An arginine at the start of a helix, next to a methionine and just past a short serine-bearing loop, is the landmark of this site on glutamyl-tRNA amidotransferase from Bacteria candidate phyla. The binder is an antibody Fv. All structures and outcomes here are computed predictions, and none comes from an experiment.

Target sequence: MSLTQDIRKNMFEASKVGDTKCADILKMVLADIKNEEIVLGESLTDEQVLKVLRKQKKRVEDSIEGFTKMNREDLISKEKEQLKVLETYLPALMSEEDITKVIKKVIDESGASSMRDMGLVMGKSMKELGDMADGNTVRNIVQGLLS

Starting design: VH: EVQLVESGGGLVQPGGSLRLSCAASGFTVSKNIMNWVRQAPGKGLEWVGEIENTSKGVTTHYAESVKGRFTISRDDSKNSLYLQMNSLKTEDTAVYYCARVQPDWDEDGGFYFDMDPWGQGTTVTVSS VL: DIVMTQTPLSLSVTPGQPASISCKSSQSLVQYKGRIALNWVLQKPGQSPQRLIYEASKRYSGVPDRFSGSGSGTDFTLKISRVEAEDVGVYYCMQLKKLPTFGQGTKLEIK

Backbone model:
Amino acid sequence: MSLTQDIRKNMFEASKVGDTKCADILKMVLADIKNEEIVLGESLTDEQVLKVLRKQKKRVEDSIEGFTKMNREDLISKEKEQLKVLETYLPALMSEEDITKVIKKVIDESGASSMRDMGLVMGKSMKELGDMADGNTVRNIVQGLLS
Amino acid sequence: EVQLVESGGGLVQPGGSLRLSCAASGFTVSKNIMNWVRQAPGKGLEWVGEIENTSKGVTTHYAESVKGRFTISRDDSKNSLYLQMNSLKTEDTAVYYCARVQPDWDEDGGFYFDMDPWGQGTTVTVSS
Amino acid sequence: DIVMTQTPLSLSVTPGQPASISCKSSQSLVQYKGRIALNWVLQKPGQSPQRLIYEASKRYSGVPDRFSGSGSGTDFTLKISRVEAEDVGVYYCMQLKKLPTFGQGTKLEIK
Repeated sequence: MSLTQDIRKNMFEASKVGDTKCADILKMVLADIKNEEIVLGESLTDEQVLKVLRKQKKRVEDSIEGFTKMNREDLISKEKEQLKVLETYLPALMSEEDITKVIKKVIDESGASSMRDMGLVMGKSMKELGDMADGNTVRNIVQGLLS
Repeated sequence: EVQLVESGGGLVQPGGSLRLSCAASGFTVSKNIMNWVRQAPGKGLEWVGEIENTSKGVTTHYAESVKGRFTISRDDSKNSLYLQMNSLKTEDTAVYYCARVQPDWDEDGGFYFDMDPWGQGTTVTVSS
Repeated sequence: DIVMTQTPLSLSVTPGQPASISCKSSQSLVQYKGRIALNWVLQKPGQSPQRLIYEASKRYSGVPDRFSGSGSGTDFTLKISRVEAEDVGVYYCMQLKKLPTFGQGTKLEIK
């Protein structure tokens, strides 16, 4: 069963039991998937669906930040519930320890030793880590290992 | 506020030696790529050399015109950069600047380097 | 080493008129993710170099918008749309992709 099919199934189940907060965010995700499929001309892969989910997560996180600045606690609660739903479909972020192991391997294989090598190490590390690692976290680890 | 201040310039005869200093404030010298750049009278900017802490130790690089005669070093306790100049030639006459090179990046992993700050320079004159 | 070549080496401009300076590098200055390792600096008379443009086209804070940069790869241009007396000095392109290197400089004078 594809990730799109899982999301659709769970959206229908949430609608059936009246969980409108879950159903609403999943409907938004499914709409974004459909829009991307129209542009692409074919069905999205699970990897492409994960990118849609991450885009929605970023939108929700940005909304939480904005509502916090406006002291709108009533809106933060709703956004946090949507964030939790999205996170059930996304892989957990790797620990800094596991990220460091990947980066050390990249450094060893490339022979990097200097801050001048940061672009190369960052590029290769982000390719291997994908969405399982925060870019700022990777940057900080790379800077520490090359100095 | 980040700042670099050079000192130690002066008049020296060909074949002589001179040591320039560069005091840093507002940042840590050992965590950056530190550079010497010079400018002969009426001429353009010429890179002299750099020093960096790397994962394989302290590295230095020099322009071919000064290799073997100039040595860059640092004193981390004084947050200072040095240029030891030996076997000086008349063509080494210049204003000498120290400058910091540091990375900047965006969230997508793009990098570039910036050279800032520059010191105000110290003048070395090599003349008989 | 990456060789930086500027033209012209000297430029005399009537106040209020445009100026254009070319910089060519012996190798591409494009870095990871398309960032461009080309900076422009200005050295006013009696002063140390000061920053003008980074990433070929982006102005540093405080740089007037009459300064603009363009280019990618190996060919770059700095333009001043309307030269003022305070713009007098020597303009250098500089690359930081590898060990730093500078163009020869372009001296801008008011005639």

Numbering runs sequentially along each chain, without an antibody scheme. Binder residues are marked heavy or light, and unmarked residues belong to the target. Each mutant is built on and compared with the baseline, the best design so far.

In the starting design, that arginine, R116, forms a salt bridge with heavy E50 and a hydrogen bond with the backbone of light K98. Heavy I33 and heavy F113 rest against M115 and R116. CDR-H2 follows the loop at S113 and S114, CDR-H3 reaches M118 and R139, and light Y32 lies over G119.

What does heavy I33R + light K98P do?

Prediction: Predicted affinity falls sharply. The mutant has no reliable pose, so only the old contacts offer clues. Arginine at heavy 33 would put a positive charge beside R116, and proline may distort the light-chain backbone that bonds to the same residue.

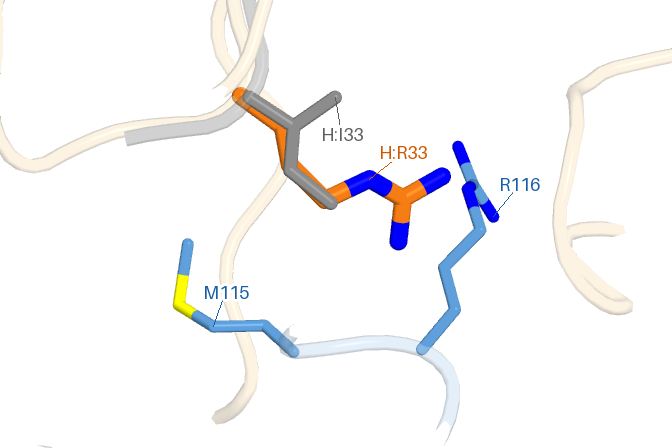
Heavy I33R is laid onto the baseline pose near target M115 and R116, with the old side chain gray, the new one orange and the target blue. In every panel, a dashed line is a polar contact in that particular model; the text goes by what most predictions agree on, which may be fewer bonds.

How does heavy K31V + heavy T54N fare?

Prediction: It scores below the baseline. Originally heavy K31 only grazes M115, while heavy T54 sits against S114. Asparagine may fit that loop less well than threonine, but the mutant's placement is too uncertain to tell.

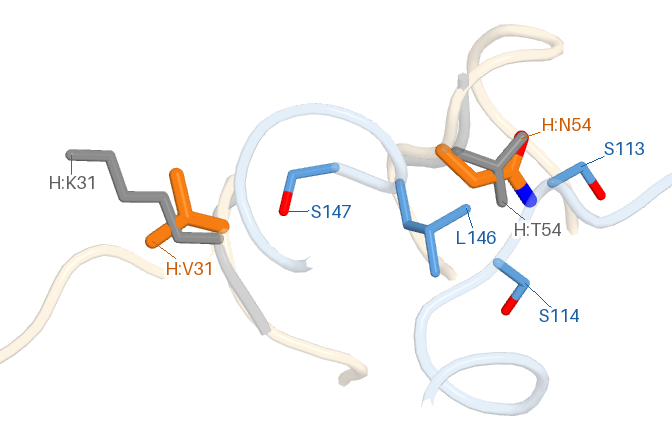
Heavy T54N and heavy K31V are shown with target S113, S114, L146 and S147.

What follows from heavy F111Y + light Y32K?

Prediction: This is a poorer predicted binder. Heavy Y111 keeps the contacts with M118 and G119, but light K32 gives up the tyrosine's packing against G119 and L120 and merely brushes L120 and K124. A glycine leaves a flat patch on a helix, which probably suits a ring better than a flexible, charged chain.

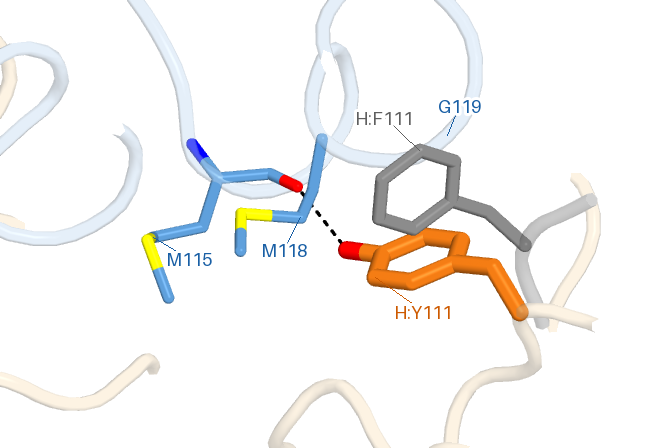
Heavy F111Y appears with target M115, M118 and G119, the old binder laid onto the new pose.

Where does heavy I33M + heavy S55Y + heavy W105Y + light Y32R land?

Prediction: It comes out behind. Heavy M33 preserves the isoleucine's contacts, and heavy Y105 touches M118 as well as R139. Heavy Y55 reaches I107 and L145 but loses L146 and the serine's side-chain hydrogen bond to S113, while light R32 keeps G119 and loses L120. The added packing apparently fails to repay these losses.

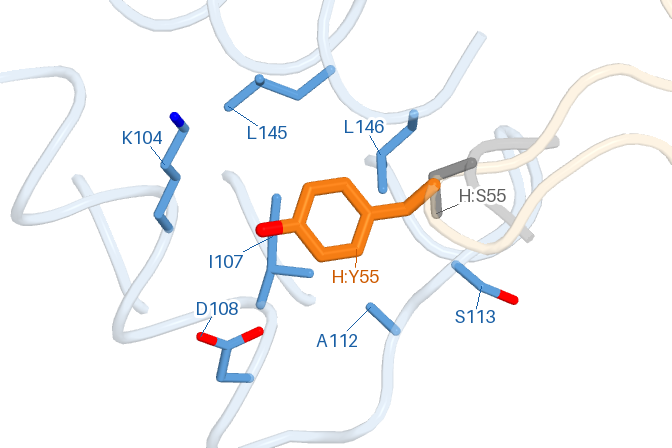
Heavy S55Y is shown among target I107, S113, L145 and L146.

What about heavy N53H + heavy W105H + light L96Q + light P100Y?

Prediction: The mutant is expected to be a much weaker binder, and no dependable complex emerges. In the baseline, heavy W105 leans on R139, heavy N53 skims L146 and S147, and both light residues border R116. A smaller ring at R139 or crowding around R116 could be responsible.

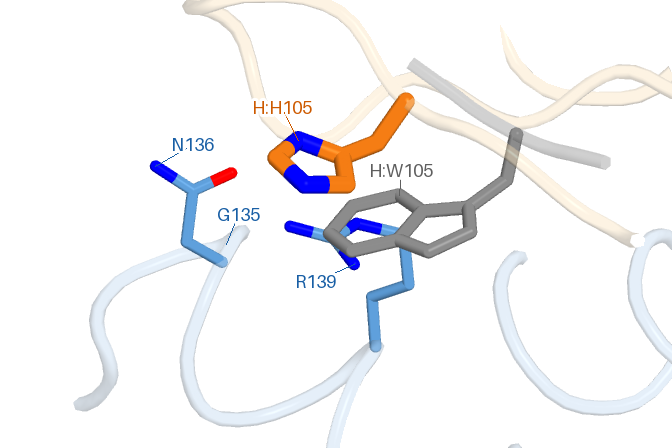
Heavy W105H is drawn beside target G135, N136 and R139.

How does heavy T54A + heavy V101Q + heavy W105E + heavy G109W compare?

Prediction: It scores far below the baseline, with its position on the target unresolved. The mutations alter side chains that meet S114 and R139, along with heavy V101, which has no lasting contact. Heavy G109 lies just within reach of M122, so tryptophan there might clash or bend the loop.

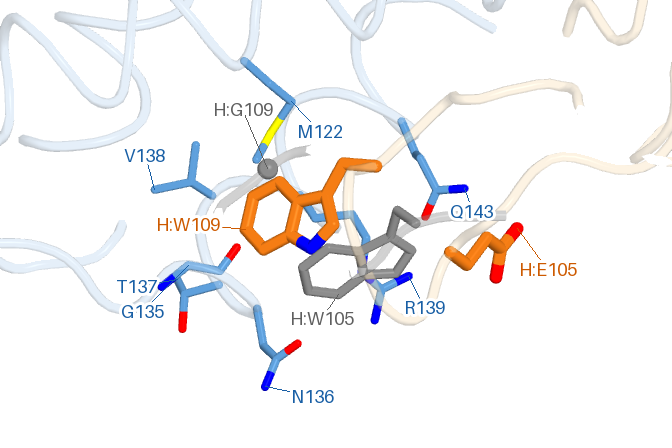
Heavy G109W and heavy W105E are laid onto the baseline pose near target M122, N136, R139 and Q143.

What is the effect of heavy N32M + heavy T54N + heavy W105H + light Y32L?

Prediction: Predicted affinity falls, and the new contacts cannot be assigned. Heavy N32 has only a glancing contact with M115, but the other original residues rest on S114, R139 and the G119 patch. Disturbing these separate areas together may be the cost.

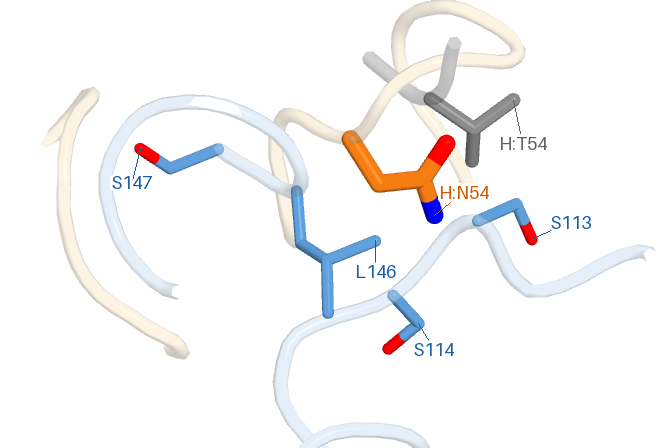
Heavy T54N is shown with target S113, S114, L146 and S147.

What does heavy S55L + heavy W105E do?

Prediction: Predicted affinity rises, and this mutant becomes the baseline. Heavy E105 still lies along R139 and adds a salt bridge to it. Heavy L55 gives up the serine's side-chain hydrogen bond and its L146 contacts, but packs against S113 and keeps their backbone-to-backbone bond. Elsewhere, the backbone of heavy G110 bonds to R139 and light Y32 reaches M122. Charge pairing is a plausible contributor, though heavy W105E also appears in an earlier losing mutant and neither mutation is tested alone.

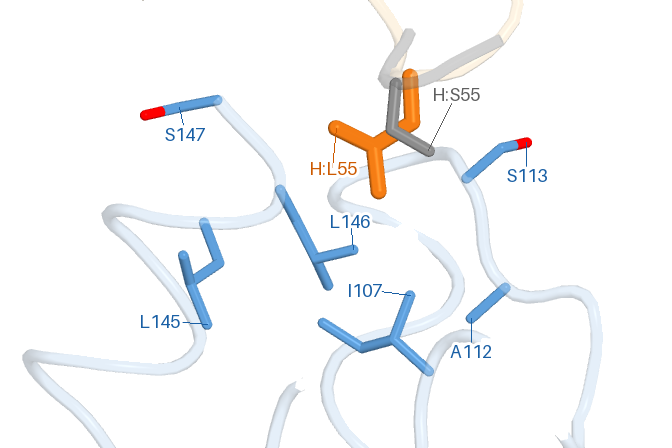
Heavy S55L is shown among target I107, S113, L145 and L146.

How does heavy E50R + heavy N53Y fare?

Prediction: It comes out far behind, without a trustworthy pose. Heavy E50 is the salt-bridge partner of R116, so reversing its charge probably turns attraction into repulsion. Tyrosine at heavy 53 also adds bulk near L146 and S147.

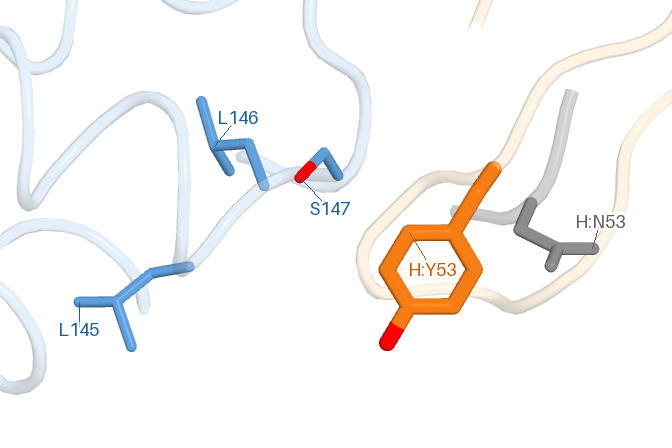
Heavy N53Y is laid onto the baseline pose beside target L145, L146 and S147.

What follows from heavy N53Y + heavy D106Y + heavy F111Y + light Y32L?

Prediction: This is a much poorer predicted binder. Heavy 106 loses its backbone hydrogen bond to R139, and both heavy 111 and light 32 let go of M122. Heavy Y53 stays marginal at L146. New hydrogen bonds, from heavy Y111 to the G119 backbone and from the heavy E107 backbone to N136, seem insufficient to compensate.

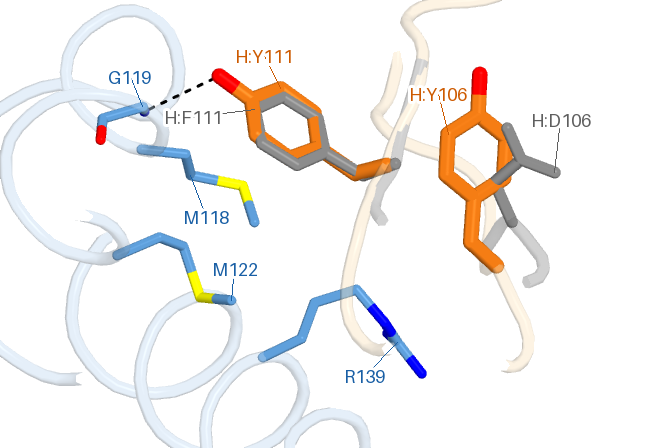
Heavy F111Y and heavy D106Y appear with target M118, G119, M122 and R139.

Where does heavy P103H + heavy D106E + heavy F111H + light Y32S land?

Prediction: It scores far below the baseline and cannot be placed reliably. Heavy P103, heavy F111 and light Y32 together cover M115, M118 and M122, while the heavy D106 backbone bonds to R139. More polar replacements likely suit the methionines poorly, and removing proline may loosen CDR-H3.

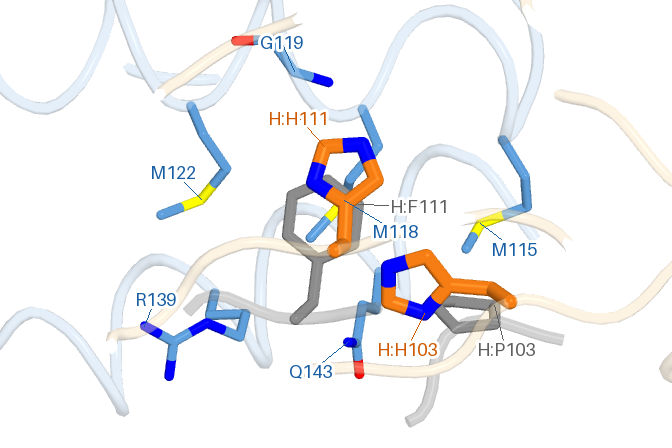
Heavy F111H and heavy P103H are drawn with target M115, M118, G119, M122 and Q143.

What about heavy L55A + heavy F113T + light Y32H + light K98Y?

Prediction: Predicted affinity falls steeply, leaving no clear binding geometry. The first three mutations shrink side chains that cover S113, M115, R116, G119 and M122, so lost packing is a reasonable guess. Light K98 meets R116 through its backbone, which makes that substitution harder to judge.

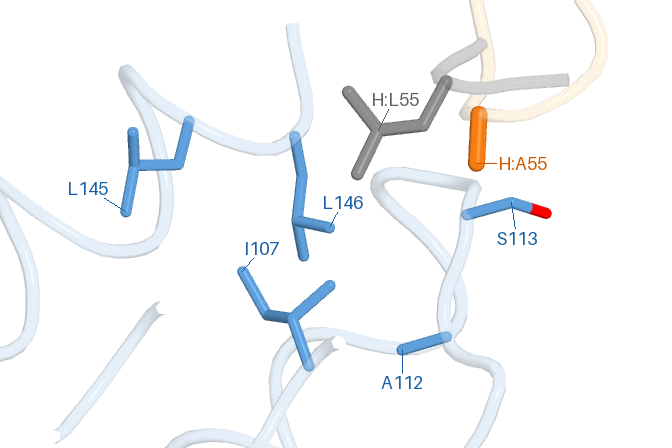
Heavy L55A is laid onto the baseline pose near target I107, S113 and L146.

What is the effect of light A37D?

Prediction: The mutant comes out ahead and is carried forward. Neither alanine nor aspartate holds a contact with the target here, although light Y32 gains packing against G123. The gain belongs to this lone mutation, but the mechanism appears indirect: aspartate may adjust CDR-L1 or complement the site's positive charge from a distance.

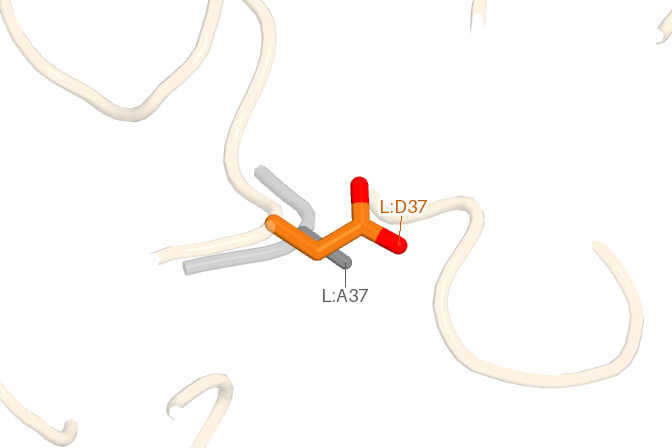
Light A37D is shown with no target residue close enough to draw.

How does heavy N32Y + heavy E105W + heavy F111L + light L99P compare?

Prediction: It is expected to be a weaker binder. Heavy W105 trades the salt bridge for packing across M118, M122 and R139 and a hydrogen bond to Q143. Heavy L111 keeps M118 but leaves G119. Packing grows at M115, R116 and L146, while CDR-H3 loses backbone bonds to R139 and N136. Heavy 32 and light 99 remain peripheral, so the contacts give no clear reason for the decline.

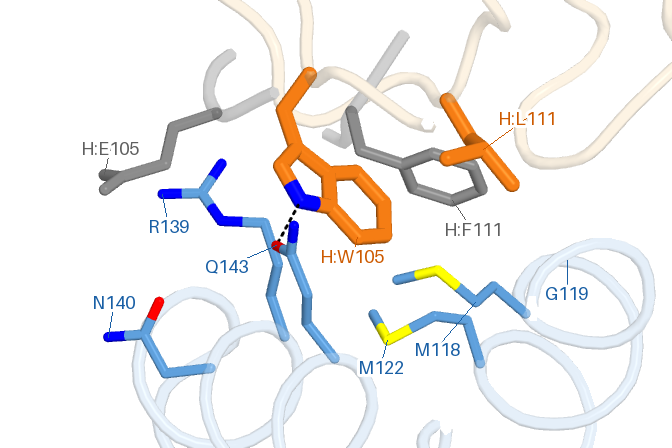
Heavy E105W and heavy F111L appear with target M118, G119, M122, R139 and Q143.

What does heavy V29L + heavy E105F + light Q31I + light L99P do?

Prediction: It comes out far behind the baseline. Heavy F105 touches M118 and R139, but its ring offers neither a salt bridge nor a hydrogen bond. Backbone bonds from CDR-H3 to R139 and N136 also disappear, and these losses may outweigh added packing at M115 and R116. Heavy 29 and light 31 stay off the target, and light P99 only skims R116.

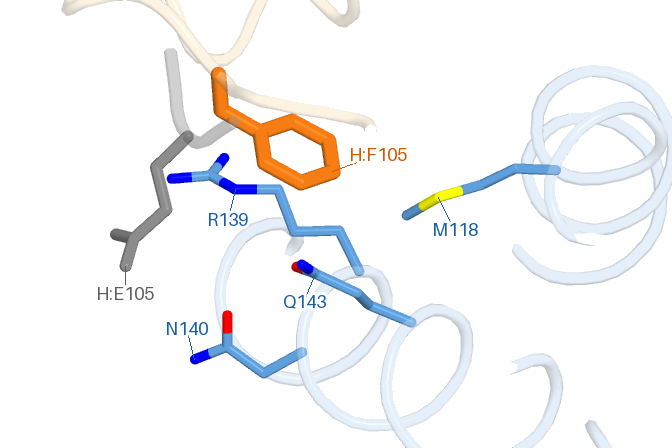
Heavy E105F is drawn beside target M118, R139, N140 and Q143.

How does heavy D104Q + heavy E105W + heavy F111L + light I36Q fare?

Prediction: It is a better predicted binder and becomes the baseline. Heavy W105 again exchanges the salt bridge for a broad contact with M118, M122 and R139 and a hydrogen bond to Q143, and heavy L111 holds only M118. Neither glutamine makes a steady target contact. The same gains and losses occur in the losing mutant with heavy E105W + heavy F111L, so the difference lies with the accompanying mutations. The glutamines may support the loops, or heavy N32Y and light L99P may be harmful, and the contacts cannot decide between these readings.

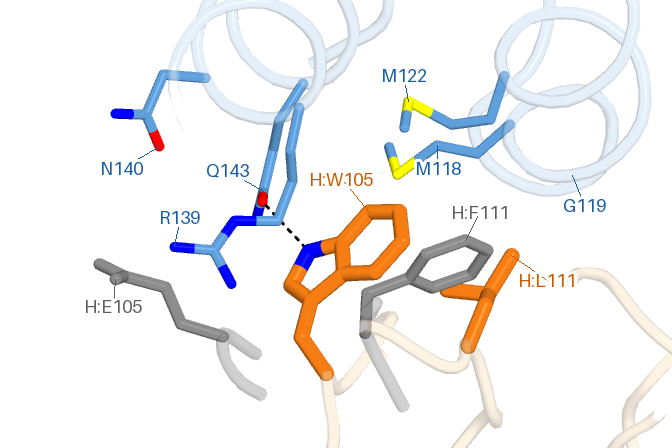
Heavy E105W and heavy F111L are shown with target M118, M122, R139, N140 and Q143.

What follows from heavy E52I + heavy V101L + heavy F113W + light Q31D?

Prediction: The mutant scores below the baseline. Heavy E52 forms hydrogen bonds with S114 and the backbone of M115, whereas isoleucine rests against S114 and R116 and can make neither bond. Nearby, heavy L55 loses its packing against L146, as does heavy K56 against S113. Heavy W113 still covers M115 and R116, heavy L101 stays at the edge of R116, and light 31 gives up a faint contact with G119. Leaving the target's loop without its polar partner is a likely cost, though the other mutations may share the blame.

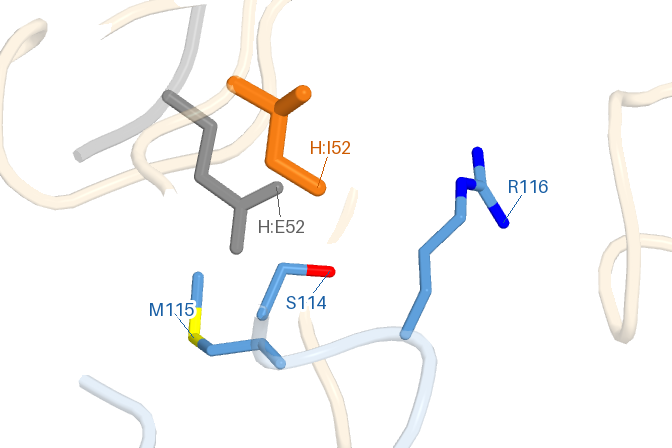
Heavy E52I is shown with target S114, M115 and R116.

The best design overall is the baseline set by heavy D104Q + heavy E105W + heavy F111L + light I36Q, with predicted affinity far above the start. Relative to the starting design it carries heavy S55L + heavy D104Q + heavy F111L + light I36Q + light A37D, and heavy 105 has returned to tryptophan.

Final design: VH: EVQLVESGGGLVQPGGSLRLSCAASGFTVSKNIMNWVRQAPGKGLEWVGEIENTLKGVTTHYAESVKGRFTISRDDSKNSLYLQMNSLKTEDTAVYYCARVQPQWDEDGGLYFDMDPWGQGTTVTVSS VL: DIVMTQTPLSLSVTPGQPASISCKSSQSLVQYKGRQDLNWVLQKPGQSPQRLIYEASKRYSGVPDRFSGSGSGTDFTLKISRVEAEDVGVYYCMQLKKLPTFGQGTKLEIK

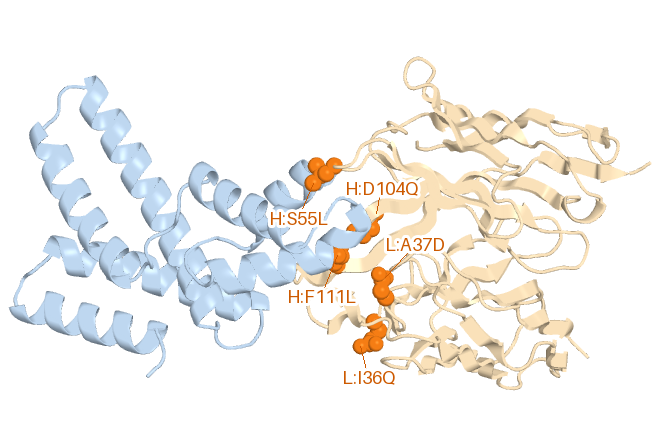
The final complex shows the target in pale blue and the binder in pale orange, with side chains that differ from the start as orange spheres.

The predictions favor a binder that surrounds R116 with an acid at heavy 50 and backbone hydrogen bonds from light L96 and light K98. They favor nonpolar side chains at heavy 33, 103, 111 and 113 over M115 and M118, and tyrosine at light 32 across G119, M122 and G123. At heavy 105, either glutamate pairing with R139 or tryptophan reaching M122 and Q143 can serve, depending on the other mutations. The loop at S113 and S114 is best matched by heavy E52, heavy T54 and heavy L55, which mix hydrogen bonds with close packing. Away from the contact surface, aspartate is preferred to alanine at light 37.

What to avoid is less certain, since every losing mutant combines mutations. The predictions point away from positive charge next to R116, loss of the hydrogen bonds at heavy 52, rings at heavy 53, more polar residues over the methionines, and replacement of light Y32.